# Fitting a nanobody to an exposed tryptophan on a Bacillus protein

An exposed tryptophan among charged side chains and open backbone poses a mixed chemical problem: a binder must cover the greasy ring without stranding the polar groups around it. Here that site lay on a heavy-metal-associated domain-containing protein from Bacillus, and the binder was a nanobody. Nothing was measured at the bench; structures and outcomes alike came from computer prediction.

Target sequence: MDESKLQTGVIKVGGMVTQHDADKVLRALHEVWGVRGAHISLNDSEAIFSYDEKAASYHDFQQAIADIGFKIDQKEGSRDIKS

Starting nanobody: EVQLLESGGGLVQAGDSLRLSCAASGRTSSVKGMGWFRQAPGKEREFVAAIRLARGTTYYADSVKGRFTISRDNAKNTVYLQMNSLKPEDTAIYYCAAAIILAFTTPFDEDGYDYWGQGTQVTVSS

Modelled complex:
């Protein structure tokens, strides 16, 4: 098994208040090619995911969540530090 | 459910170009990604290129970067593999593959693809 460098990301998701919302967001995360794991913390309003950095980027997950109509926050995230 | 039809293979000389096509039919709205794999005689099948159909993100094996280009025409449910600067090492059967569910898969692993074409032979003579 190639030792791919897994990255982990966390996105604060605005407007996600019900389990139905969480299920929608989880499905969106799973449509990112390269996702290796994903889960939702409703209590923290967070989407938590891991991914193969050869196939995906933190931005891909931001876009996936935004595309389904939830607000995203760029405070937490990947190891790519924003200036 | 989904059928894949490859075309464009053939015999060419080193340095030549070829363009492979893969047309998808059936339940094509379910296809989220498409890719090309190849198998040379006596070798395992290996990843060549892939594209995520929704956003057009492309992926390439290191051995083909800069020489091969994958593209899509979503209206025709077709992907293309433009192969330039062909080398004898590119000789293989080229298979088109389609992925329905992308979760927990990568474009590089054939296990993530749900449908496969029969393959088209590409032979590059020196």
């Amino acid at each position: 098994m190639d030792e791919s460098k897994l990255q982990t990301g966390v996105i604060k998701v605005g407007g996600m208040v019900t389990q139905h919302d969480a299920d929608k967001v989880l499905r969106a995360l799973h449509e990112v090619w390269g996702v290796r794991g994903a889960h939702i913390s409703l209590n923290d309003s967070e989407a938590i995911f891991s991914y193969d950095e050869k196939a995906a980027s933190y931005h891909d997950f931001q876009q996936a969540i935004a595309d389904i109509g939830f607000k995203i926050d760029q405070k937490e995230g990947s190891r790519d530090i924003k200036s | 459910e989904v059928q894949l039809l490859e075309s464009g293979g053939g015999l060419v000389q080193a340095g030549d170009s070829l363009r492979l096509s893969c047309a998808a039919s059936g339940r094509t709205s379910s296809v989220k990604g498409m890719g090309w794999f190849r198998q040379a005689p006596g070798k395992e099948r290996e990843f060549v290129a892939a594209i995520r159909l929704a956003r057009g993100t492309t992926y390439y094996a290191d051995s083909v970067k800069g020489r091969f280009t994958i593209s899509r025409d979503n209206a025709k449910n077709t992907v293309y593999l433009q192969m330039n600067s062909l080398k004898p090492e590119d000789t293989a059967i080229y298979y088109c593959a389609a992925a329905i569910i992308l979760a927990f898969t990568t474009p590089f692993d054939e296990d993530g693809y749900d449908y496969w074409g029969q393959g088209t032979q590409v032979t590059v003579s020196s």

Numbering runs sequentially along each chain, without an antibody scheme. Initially, nanobody residues A50, R52 and Y59 of CDR2 and L102, P107 and Y113 of CDR3 surrounded target W33, while CDR3 also hydrogen-bonded to the neighbouring target backbone. Each variant was compared with the parent sequence, the best design up to that point.

## 1. P107T/F108S

P107T/F108S brought a large predicted loss. In CDR3, P107 had rested against target W33 and A55, and F108 against K54 and A55. The model could not place the variant reliably, perhaps because small polar side chains removed both nonpolar surface and proline's rigidity.

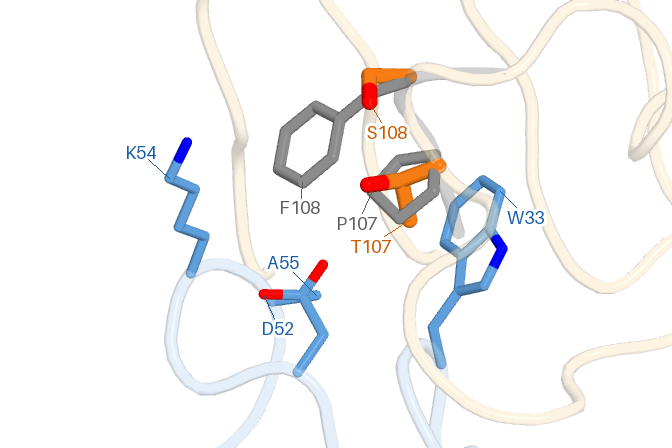
P107T/F108S overlaid on the parent pose near target W33, K54 and A55, with old side chains gray, new ones orange and target residues blue. Dashes in these pictures mark polar contacts in a single prediction; the text goes by what most predictions agree on, which may be fewer bonds.

## 2. I51F/L102G

With I51F/L102G, predicted affinity fell sharply. I51 in CDR2 had only grazed target W33, whereas L102 lay against it. No dependable pose emerged; glycine may have uncovered the indole and loosened CDR3, though the bulkier F51 could share the blame.

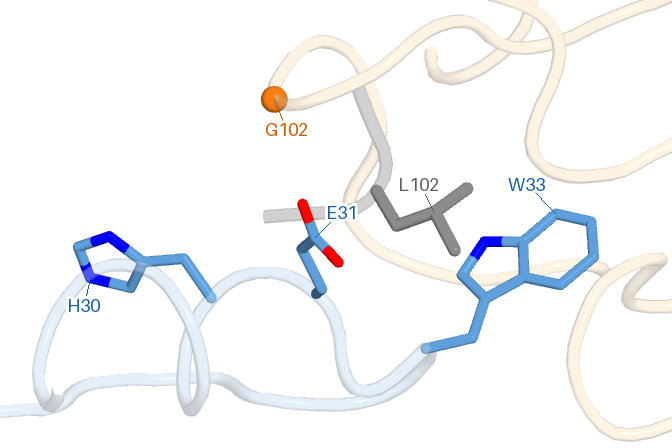
L102G overlaid on the parent pose beside target H30, E31 and W33.

## 3. I101Q/T106S/F108W

I101Q/T106S/F108W was predicted to improve binding. T106 had simply leaned on target D52, but S106 hydrogen-bonded to both D52 and R36, and nanobody T105 gained a backbone hydrogen bond to R36. Losing the methyl group plausibly let the hydroxyl settle between the charges. W108 kept phenylalanine's contacts with target K54 and A55, while position 101 made no lasting contact either way. All three substitutions entered the parent sequence, their separate contributions unknown.

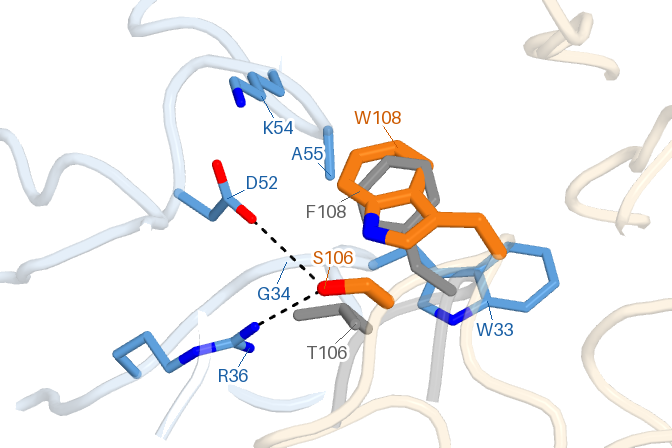
T106S and F108W near target R36, D52, K54 and A55.

## 4. R52K/A54S/A99T/F104N

Predicted affinity rose with R52K/A54S/A99T/F104N, and this became the parent sequence. Like arginine, K52 lay against target W33 and hydrogen-bonded to the E31 backbone; nanobody position 54 stayed out of steady contact. T99 pressed on W33 where alanine had only brushed it. N104 kept the backbone hydrogen bond to target V35 but gave up phenylalanine's contact with R36. Elsewhere, nanobody W108 reached target D52, and Y59 lost a hydrogen bond to the target A55 backbone. Closer packing around W33 may have helped.

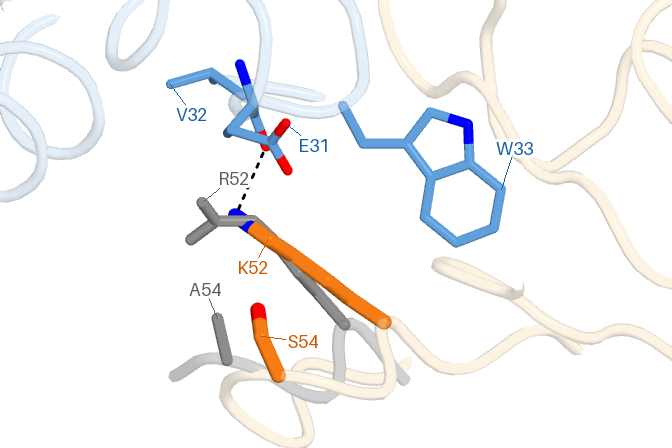
R52K and A54S beside target E31, V32 and W33.

## 5. A50V/I51T/N104Q

The A50V/I51T/N104Q variant was less likely to bind, by the model. Positions 50 and 51 met target W33 much as before. The longer Q104 added packing and a hydrogen bond at target R36, and CDR2 gained contacts with target D67 and A55. However, nanobody T105 lost its backbone bond to G34, and S106 its bond to D52, suggesting that CDR3 had shifted at a net cost.

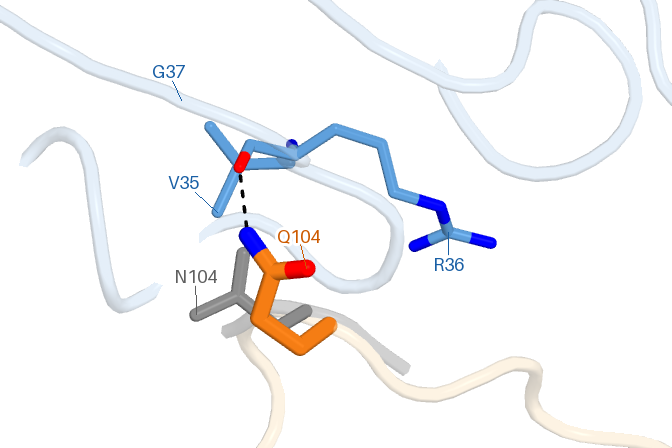
N104Q near target V35, R36 and G37.

## 6. I51L/A103F/T105I/S106G

I51L/A103F/T105I/S106G was predicted to impair binding severely, and gave no trustworthy pose. I51 had been peripheral, but A103 had sat against target H30, where phenylalanine might not fit. The other substitutions removed hydroxyls that had bonded to the target: T105's to W33, and S106's to R36 and D52.

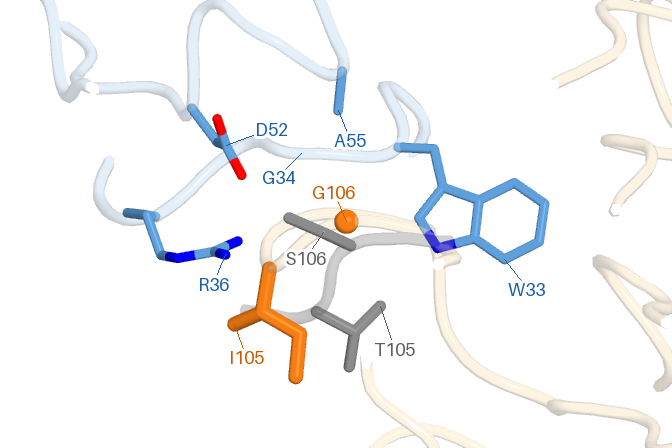
T105I and S106G overlaid on the parent pose near target W33, R36 and D52.

## 7. R55P/Y59R/S106R/Y113F

A large predicted loss followed R55P/Y59R/S106R/Y113F. R59 formed a salt bridge with target D60, and R106 with D2 and D52, while F113 stayed on W33. Yet P55 forfeited arginine's salt bridge to target D67, position 59 no longer covered W33, and R106 put positive charge beside target R36. Nanobody A103 also left H30, and T105 lost its bond to R36. The new ion pairs apparently could not repay this disruption.

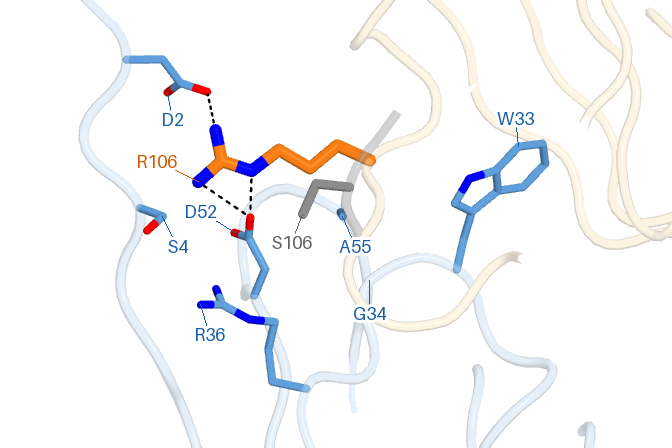
S106R among target D2, S4, R36 and D52.

## 8. K52R/T105H/P107Y

Predicted affinity dropped steeply for K52R/T105H/P107Y. R52 kept the bond to the target E31 backbone but came off W33. H105 lay against W33 and held G34, without threonine's hydrogen bonds to W33 and R36. Y107 touched W33 and A55 as proline had, but nanobody F59's predecessor role was not at issue here: Y59 simply lost its contact with target A55. The larger rings may have reshaped CDR3, whose L102 now bonded to the G34 backbone.

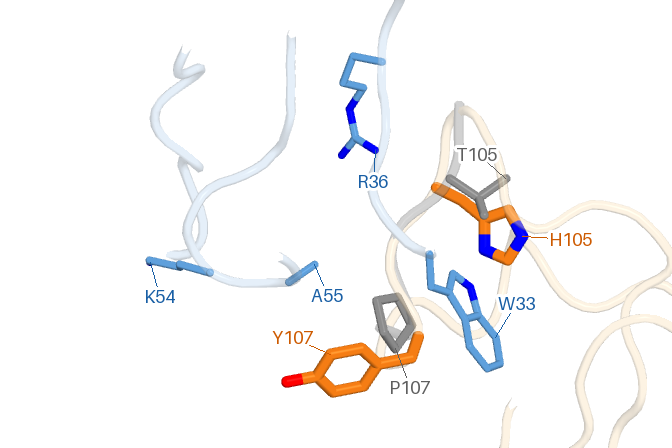
T105H and P107Y near target W33, R36, K54 and A55.

## 9. G33D/N104F/S106G/D109N

G33D/N104F/S106G/D109N was far less likely to bind, by the model, and its pose was uncertain. Position 104 had accommodated phenylalanine before. More suspect were the removal of S106's hydroxyl and D109's salt bridge, both partners of target R36, and the new charge at nanobody position 33 in CDR1, close to target W33.

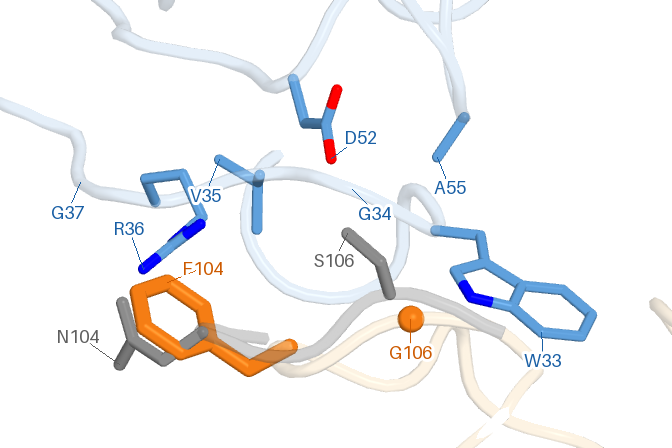
N104F and S106G overlaid on the parent pose near target V35, R36 and D52.

## 10. Y59F/T105Y

Y59F/T105Y gave a predicted gain and was carried forward. F59 covered target W33 and A55 as tyrosine had, so the hydroxyl seemed dispensable. Y105 retained the backbone bonds to G34 and R36 but lost threonine's hydrogen bond to W33, and nanobody W108 moved off target D52. These contacts do not explain the gain.

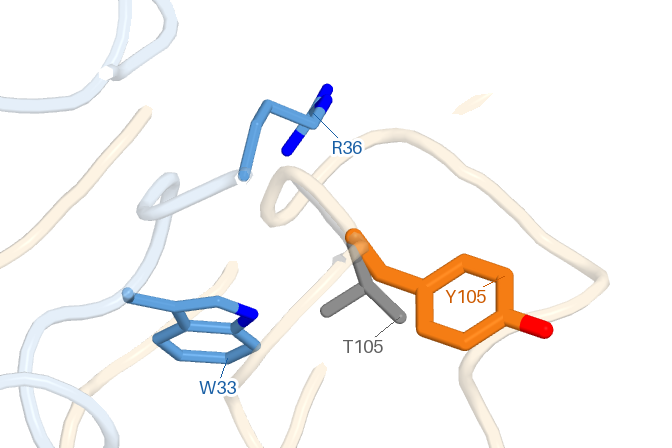
T105Y beside target W33 and R36.

## 11. Y105I/Y113H

Y105I/Y113H was predicted to impair binding greatly. I105 preserved the backbone bonds to target G34 and R36, whereas H113 only skimmed the W33 ring that tyrosine had pressed against. Poorer coverage of the indole is a plausible cause, though the substitution at 105 may have contributed.

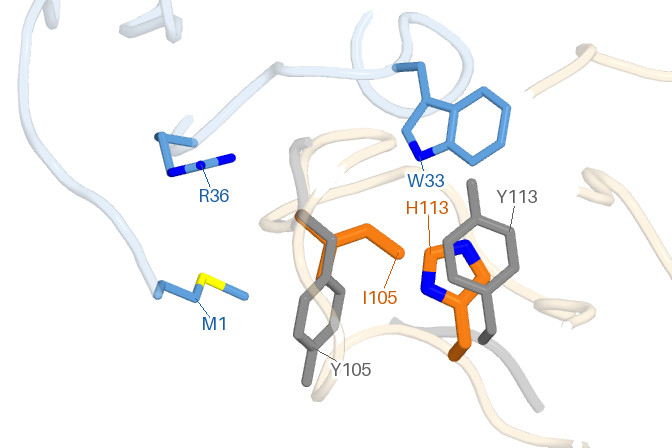
Y105I and Y113H near target M1, W33 and R36.

## 12. R55W/T99D/Y113R

For R55W/T99D/Y113R, predicted affinity plunged, and no reliable complex emerged. Tryptophan could not reproduce R55's salt bridge to target D67. T99, by now only lightly touching target W33, and Y113, firmly against it, both became charged, probably making it costly to exclude water there.

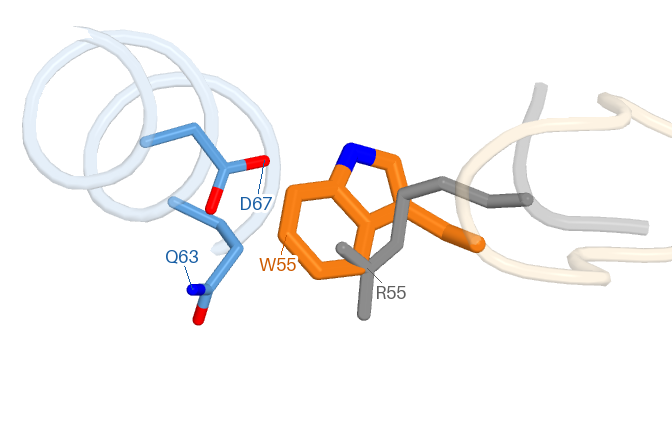
R55W near target Q63 and D67.

## 13. L102H/Y113S

The predicted loss from L102H/Y113S was large, with the binder's position left unresolved. L102 had contacted target E31 and W33, and Y113 had also covered W33. More polar replacements presumably dismantled part of the ring's nonpolar enclosure.

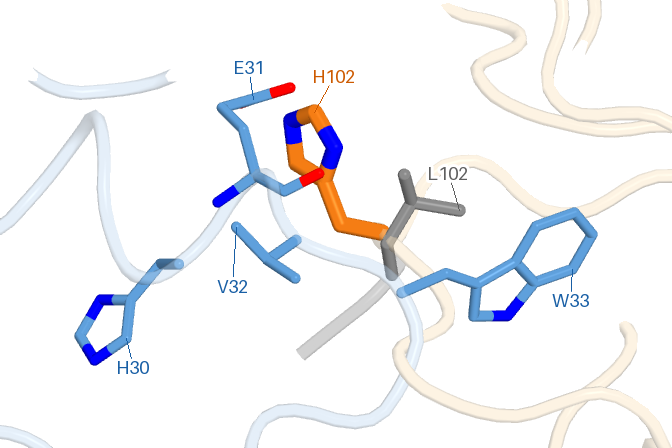
L102H overlaid on the parent pose beside target H30, E31 and W33.

## 14. K52R/F59Y/Y105V

K52R/F59Y/Y105V lowered predicted affinity. R52 and V105 kept their predecessors' contacts, Y59 added a hydrogen bond to the target A55 backbone, and nanobody W108 reached target M1. The contacts therefore leave the decline unexplained. It was milder than in variant 11, which also put a branched aliphatic residue at 105, hinting that Y113H had mattered there.

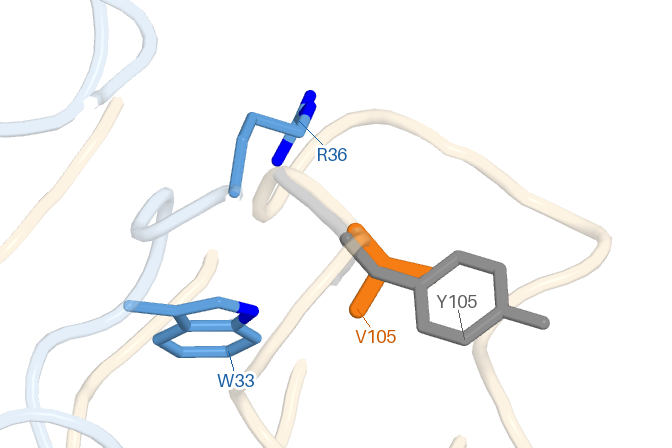
Y105V beside target W33 and R36.

## 15. F59S/P107V

By the model, F59S/P107V was much less likely to bind. Nanobody F59 and P107 had each spanned target W33 and A55. With no credible pose to inspect, the likeliest explanation is that serine left a gap while valine relaxed proline's hold on the loop.

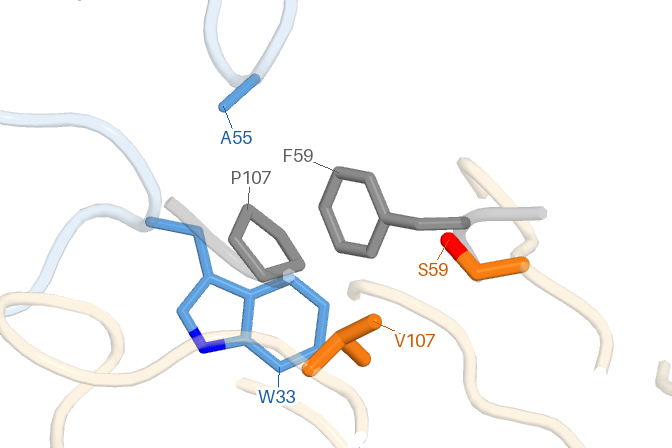
F59S and P107V overlaid on the parent pose near target W33 and A55.

## 16. F59G/N104D/S106L

F59G/N104D/S106L produced a large predicted loss and no convincing pose. Glycine removed the ring covering target W33 and A55, and leucine put a nonpolar group where serine had bonded to target R36 and D52. N104 had held target V35 through its backbone, so the effect of its new charge was unclear.

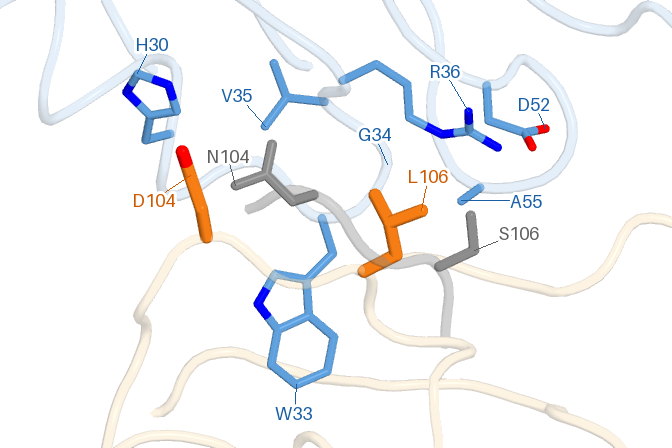
N104D and S106L overlaid on the parent pose near target V35, R36 and D52.

## What the predictions favor

The best design was variant 10, carrying R52K/A54S/Y59F/A99T/I101Q/F104N/T105Y/T106S/F108W. It was predicted to bind far better than the starting nanobody, although confidence in its interface was only moderate.

Final nanobody: EVQLLESGGGLVQAGDSLRLSCAASGRTSSVKGMGWFRQAPGKEREFVAAIKLSRGTTFYADSVKGRFTISRDNAKNTVYLQMNSLKPEDTAIYYCAATIQLANYSPWDEDGYDYWGQGTQVTVSS

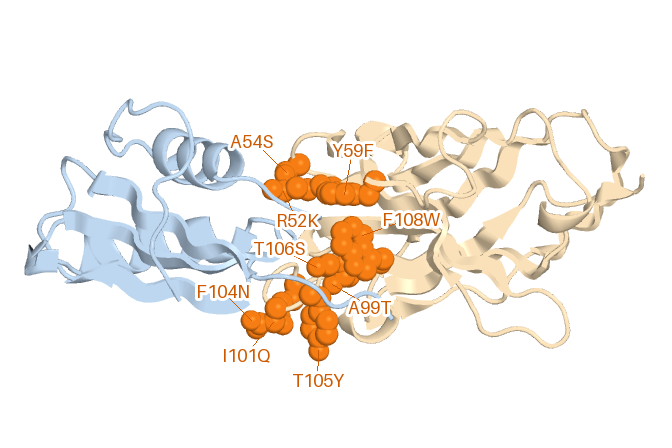
The final complex, with the target pale blue, the nanobody pale orange and side chains differing from the start as orange spheres.

Because substitutions always came in groups, preferences at single positions remain inferences. The predictions favor enclosing target W33 with a small residue at nanobody position 50, lysine at 52, leucine at 102, proline at 107 and aromatic rings at 59 and 113. Beside it, the backbone of nanobody 104 and 105 should pair with target G34 through R36, with asparagine and tyrosine the side chains in the best design.

Around that core, the predictions favor serine at 106 between target R36 and D52, an acid at 109 for R36, and a large aromatic at 108 over K54 and A55. Basic residues at nanobody 32 and 55 complement target E31 and D67. They disfavor stripping side chains from around W33 or adding charge there, replacing P107, and putting glycine or bulky residues at 106. Extra hydrogen bonds and salt bridges are not expected to help if they come at the cost of W33's enclosure or the backbone pairing.